Q: The target is the nucleoside diphosphate kinase regulator from the Bacteroidota/Chlorobiota group.

Target sequence: MSGIMQKEIILSKLDSQRLRERISLTKTTKESYALLNEISKAVIVEPQEIPADVVTMNSIVQFQYSKKAWEMQIVYPEDADIQKNKVSIFAPIAAALIGYKKGDVVDWSVPGGSIQLEILNIIYQPEAAGDFHL

Starting minibinder: NKKTIRKLRKKLNKVVRLYKAGKIRLAKRKFDKAFIEFHKFVVKLEDKNDKDLFRLFIAFVTVRAKLAMALDN

A: All structures and binding effects discussed here are computed, not measured.

Q: What does V42I do, in the binder's second helix?

A: It is predicted to weaken binding greatly. Val42 rests against the target's Tyr65 and Trp70, and isoleucine touches the same rings. The extra carbon may be hard to accommodate, but the contacts themselves do not explain the drop. The starting design remains the template.

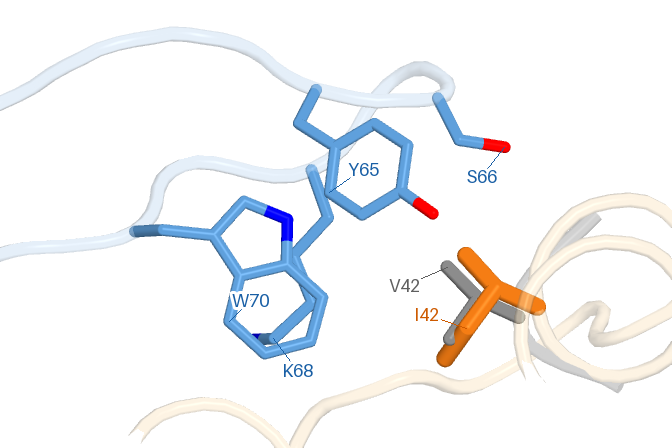
V42I beside the target's Tyr65, Ser66, Lys68 and Trp70, with the old side chain gray, the new one orange and the target's residues blue. Here and below, any dashes link polar atoms that lie close in one sampled model; the description keeps to bonds found in a majority of the models.

Q: What about E46W, in the loop after that helix?

A: It comes out far behind in the prediction. The binder's Glu46 only grazes the target's Lys68, yet with tryptophan there the model cannot place the binder with confidence. A large ring may fit poorly where a flexible, charged side chain can face water.

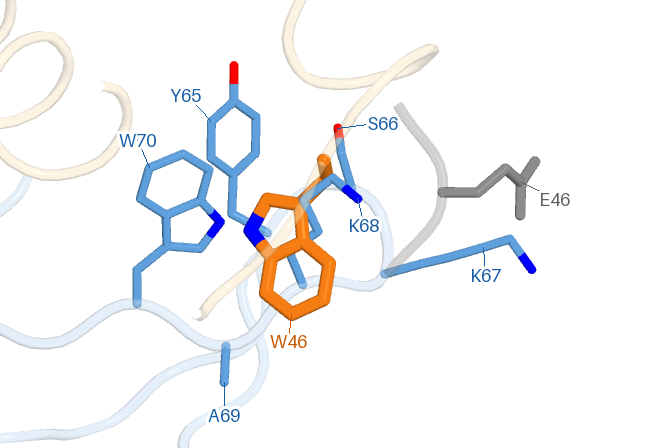
E46W laid onto the template's pose, with target residues Tyr65 to Trp70.

Q: How does D32Y fare, back in the second helix?

A: This variant is much less likely to bind, by the model. The binder's Asp32 lies against Pro111 in a target loop, and the tyrosine version has no reliable pose. Aromatic rings often stack well on proline, but there may be too little room for one here.

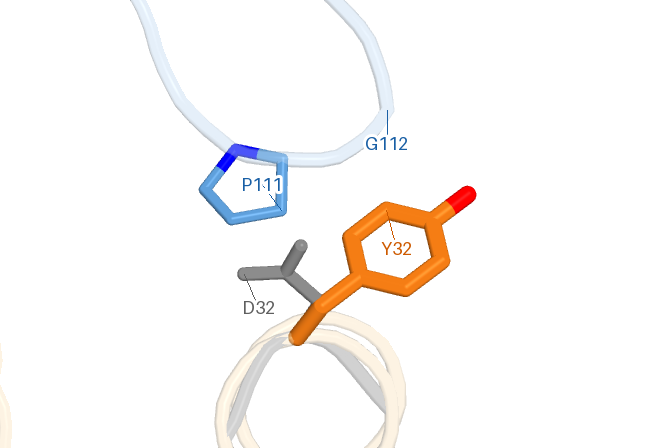
D32Y laid onto the template's pose, near the target's Pro111 and Gly112.

Q: What happens with V61W, in the binder's third helix?

A: The calculation strongly disfavors it. Val61 nestles among the target's Val87, Ile93 and Trp108, a nonpolar patch that suits a compact hydrocarbon side chain. Tryptophan leaves the binder's placement uncertain, plausibly because its bulk would hold the helix away from that patch.

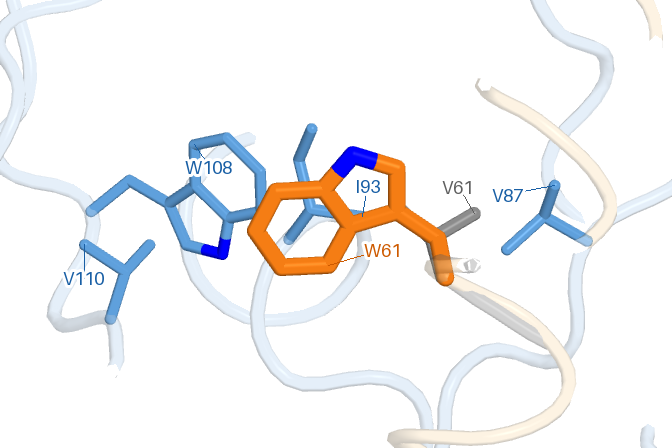
V61W laid onto the template's pose, among the target's Val87, Ile93, Trp108 and Val110.

Q: And F57I, a turn earlier in that helix?

A: Predicted binding is far weaker. The ring of the binder's Phe57 sits among the target's Phe63, Tyr65, Trp70, Met72, Ile93 and Trp108, a pocket rich in aromatics. No dependable pose emerges with isoleucine. It is also hydrophobic, but being shorter and branched, it probably cannot fill the space as a flat ring does.

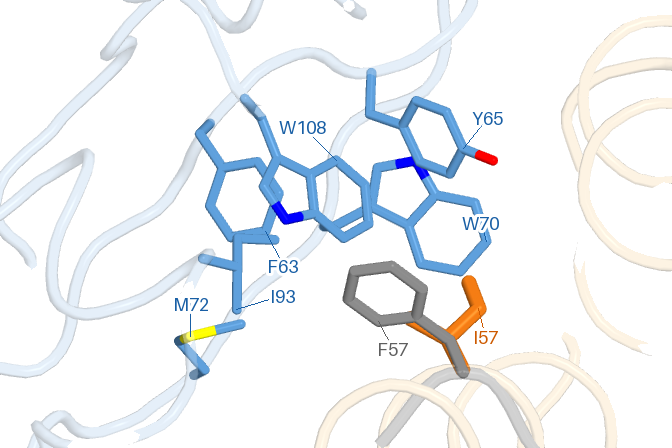
F57I laid onto the template's pose, with the target's Phe63, Tyr65, Trp70, Met72, Ile93 and Trp108.

Q: What comes of H39N, in the second helix?

A: It falls well behind the template in the prediction. The binder's His39 hydrogen-bonds to the target's Tyr65 and presses against both Tyr65 and Ile115. Asparagine keeps the bond and the Tyr65 contact but no longer reaches Ile115.

The binder also shifts. Its Phe35 leaves the target's Trp108 and Pro111, and its Ile36 leaves Pro111, while new contacts form with the target's Lys68, Met72 and Gln83. The hydrogen bond alone seems insufficient to hold the helix in place.

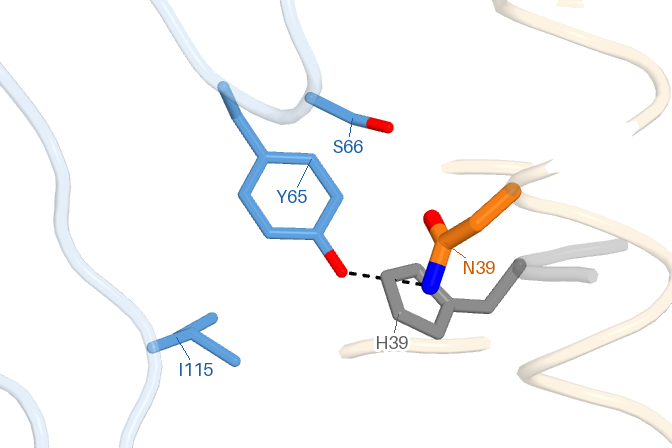
H39N with the target's Tyr65, Ser66 and Ile115.

Q: What does the round with F57M show?

A: The substitution is predicted to weaken binding, though less severely than isoleucine. Methionine keeps the binder's contacts with the target's Phe63, Tyr65, Trp70 and Trp108 but loses Met72 and Ile93. Elsewhere, the binder's Val42 gains a backbone hydrogen bond to the target's Lys68, and its Ala68 leaves the target's Glu31. A long, flexible side chain appears to stand in for the ring only in part.

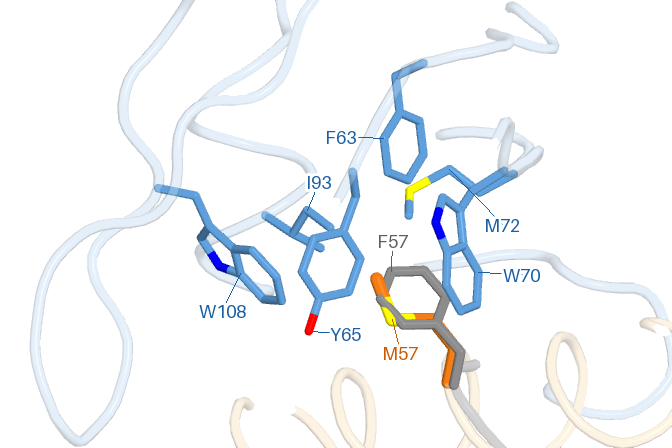
F57M among the target's Phe63, Tyr65, Trp70, Met72, Ile93 and Trp108.

Q: How about its neighbor in the binder, with I58L?

A: Predicted binding is about the same. Ile58 touches the target's Ile82, Asn85 and Val87, and leucine keeps all but Val87. Other contacts are traded: the binder picks up the target's Pro111 through Phe31, Gly112 through Ile36 and Lys68 through Val42, while Val42 loses Trp70 and Thr62 loses Ile82. The site seems to accept either hydrophobic shape, and the template keeps isoleucine.

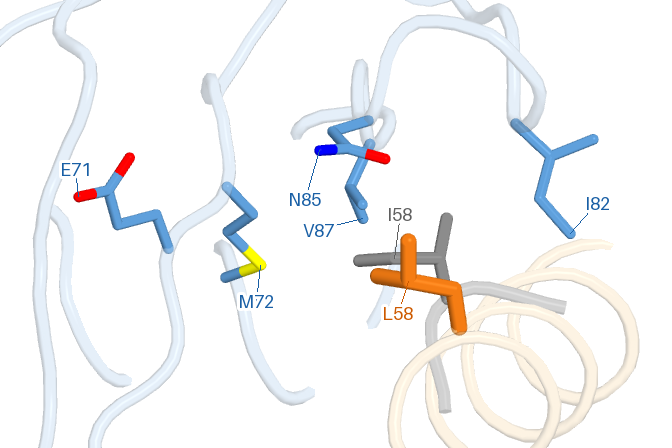
I58L near the target's Glu71, Met72, Ile82, Asn85 and Val87.

Q: What is the result of H39V?

A: By the model, binding becomes far less likely. Valine has no group to replace the histidine's hydrogen bond to the target's Tyr65, and it probably has too little reach for Ile115. The binder has no convincing pose, so these explanations are inferences from the template.

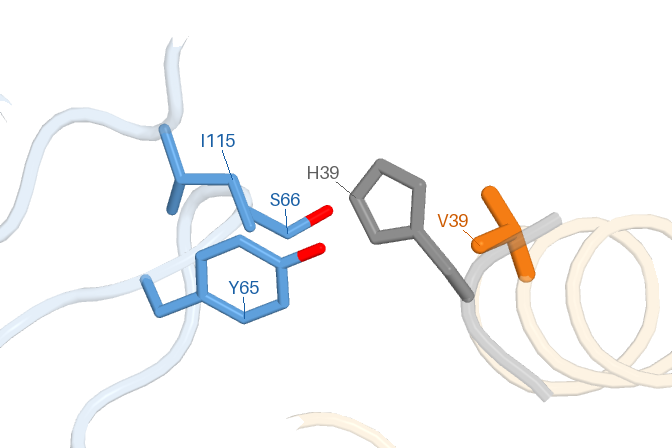
H39V with the target's Tyr65, Ser66 and Ile115.

Q: And F35D, a turn earlier in the second helix?

A: It is heavily disfavored by the calculation. The binder's Phe35 covers the target's Trp108, Val110 and Pro111, whereas aspartate makes no lasting contact. The pose moves: the binder's Asp32 and Ile36 leave Pro111, and its His39 switches its hydrogen bond from the target's Tyr65 to Ser66. A short, charged side chain is a poor match for this nonpolar surface, and the ring likely helps anchor the helix.

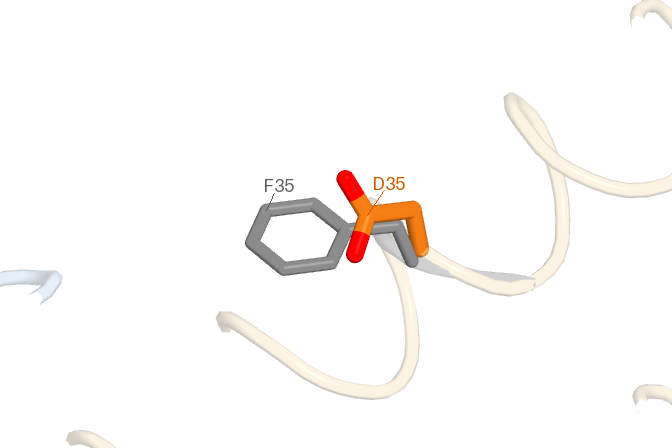
F35D, with the old binder laid onto the new pose and no target residue close enough to be drawn.

Q: Where does H39F land?

A: Far behind the template in the prediction, and without a trustworthy pose. Phenylalanine offers a ring, but a larger one that cannot hydrogen-bond to the target's Tyr65. Taken with asparagine and valine, this suggests that binder position 39 needs both histidine's polar atoms and its shape.

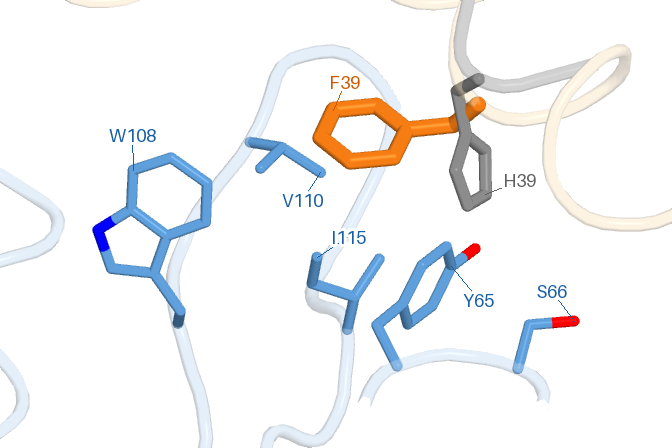
H39F near the target's Tyr65, Ser66, Trp108, Val110 and Ile115.

Q: What does E46L do in the binder's loop?

A: It is predicted to weaken binding sharply. Glutamate's faint contact with the target's Lys68 gives way to an uncertain pose, as it does with tryptophan. Since leucine is much smaller, hydrophobicity may be the shared problem, although so marginal a contact says little about why.

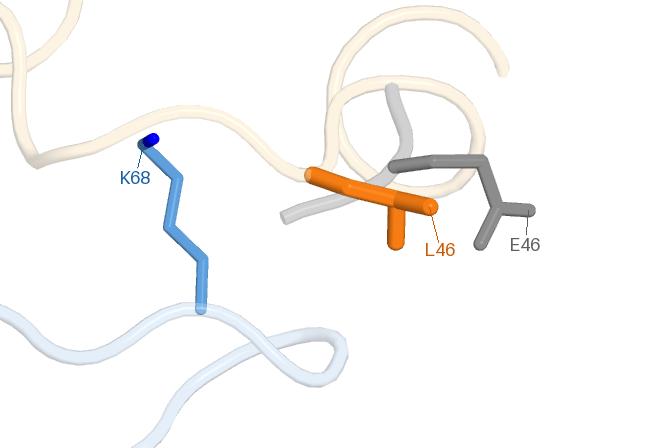
E46L beside the target's Lys68.

Q: What about R64V, in the third helix?

A: Predicted binding is much weaker. The binder's Arg64 lies against the target's Pro92 and hydrogen-bonds to the backbone of Ser109. Valine loses both and instead meets Trp108, Val110 and Pro111 in a shifted pose. The binder's Phe35 loses Trp108 and Val110, and its Asp32 loses Pro111. New contacts from its Lys28 to the target's Pro111 and from its His39 to Ser66 apparently do not compensate.

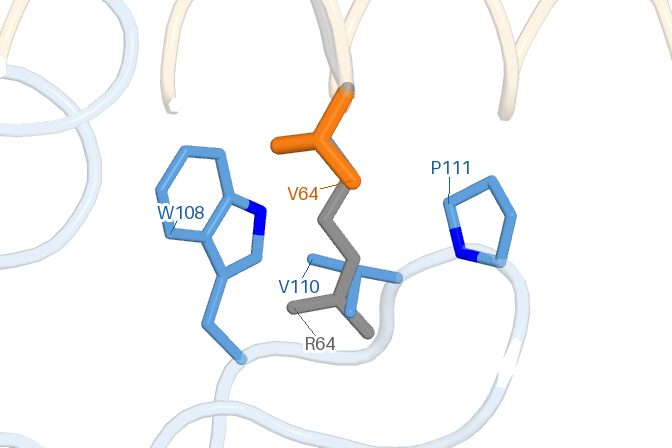
R64V with the target's Trp108, Val110 and Pro111, the old binder laid onto the new pose.

Q: How does E46Q compare with the template?

A: The two come out roughly level in the prediction. Glutamine makes no stable contact with the target, where glutamate brushes Lys68. The binder's Val42 gains a backbone hydrogen bond to Lys68, and its Phe54 reaches the target's Glu71 and Asn85, with no net benefit. Given the tryptophan and leucine results, polarity seems to matter more here than negative charge. The template keeps glutamate.

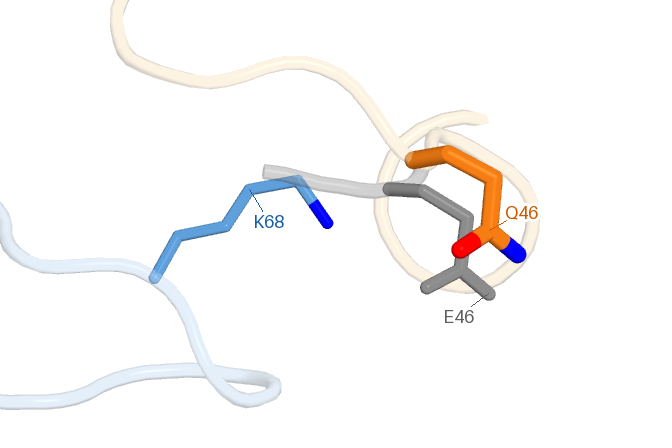
E46Q beside the target's Lys68.

Q: And R64L?

A: The calculation disfavors it by a wide margin. Leucine touches the target's Val110 and Pro111, giving up arginine's hold on Pro92 and Ser109. The binder gains contacts through Phe31 and Val42, but its Ile36 leaves the target's Pro111 and its Met69 leaves Phe90. Like valine, leucine may be drawn toward the nonpolar patch beside the second helix, unsettling the fit.

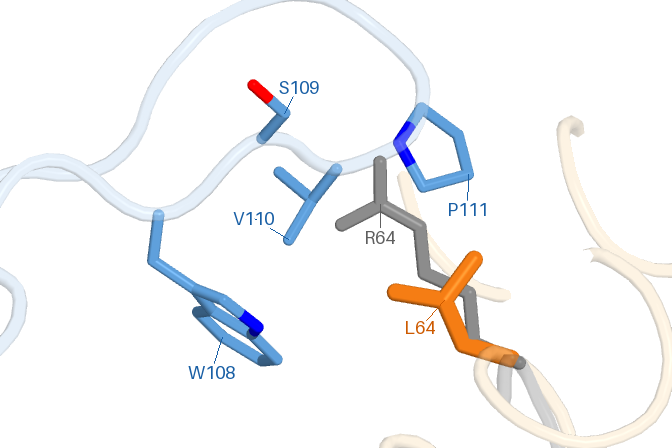
R64L with the target's Trp108, Ser109, Val110 and Pro111, the old binder laid onto the new pose.

Q: What happens with L71P, near the binder's C-terminus?

A: It comes out ahead in the prediction. Leu71 scarcely reaches the target's Thr29, while proline sits against both Lys27 and Thr29. The binder's Ala68 also gains a backbone hydrogen bond to Thr29, and its Phe31 meets the target's Pro111. Proline would tend to disrupt the middle of a helix, but just past the end its rigidity may shape the tail to fit this target loop. L71P is carried into the template.

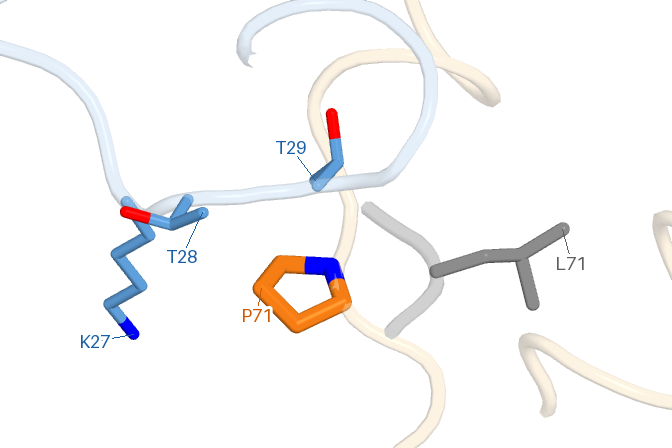
L71P beside the target's Lys27, Thr28 and Thr29.

Q: On that template, what does R64H do?

A: It is predicted to strengthen binding. Histidine keeps the contact with the target's Pro92, though the hydrogen bond to Ser109 goes. The binder's Ala68 now also touches Pro92, and its Met69 reaches the target's Ser32.

That hydrogen bond therefore looks dispensable, at least with the binder's Pro71 present. Arginine and histidine are both polar and stay on Pro92, unlike valine and leucine, and the more compact histidine may let the helix end settle closer. R64H joins the template.

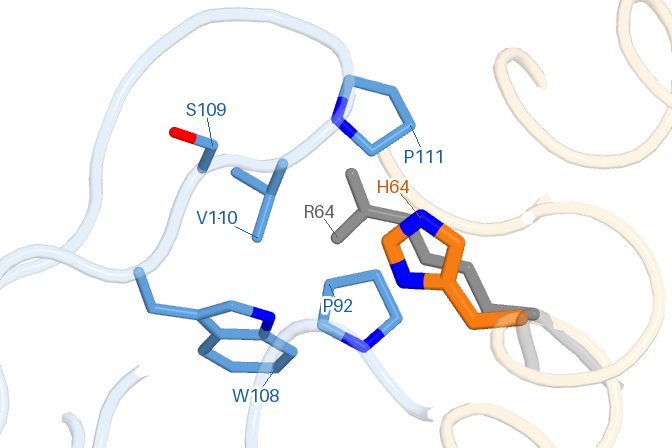
R64H with the target's Pro92, Trp108, Ser109, Val110 and Pro111.

Q: Which design is best overall?

A: The one carrying L71P and R64H. Its predicted binding is far stronger than that of the starting design, and its interface is modelled with confidence.

Final sequence: NKKTIRKLRKKLNKVVRLYKAGKIRLAKRKFDKAFIEFHKFVVKLEDKNDKDLFRLFIAFVTVHAKLAMAPDN

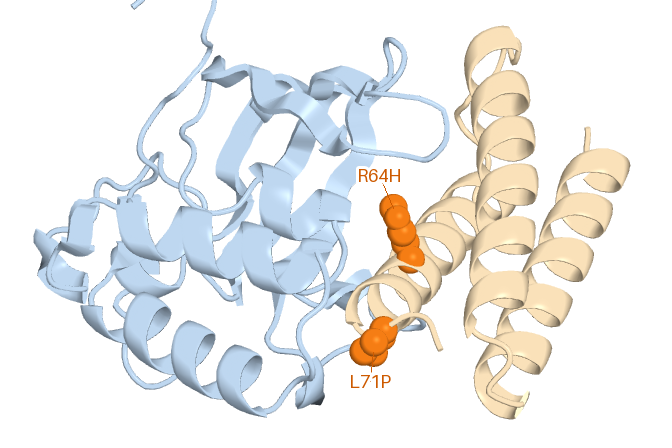
The whole final complex, with the target pale blue, the binder pale orange and the side chains that differ from the start as orange spheres.

Q: What does this target want from a binder?

A: The predictions favor a closely fitted hydrophobic core. The binder's Phe57 fills the aromatic pocket around the target's Phe63, Tyr65, Trp70 and Trp108, and its Phe35 covers Trp108, Val110 and Pro111. Compact valines suit binder positions 42 and 61, while position 58 takes isoleucine or leucine. His39 supplies both a hydrogen bond to the target's Tyr65 and packing against Ile115.

Around that core, the calculation favors histidine at binder position 64 against the target's Pro92, proline at 71 against Lys27 and Thr29, and a polar glutamate or glutamine at 46. It argues against added bulk at binder positions 32, 42 and 61, removing the rings at 35 and 57, replacing His39, and hydrophobic side chains such as leucine at 46 or 64.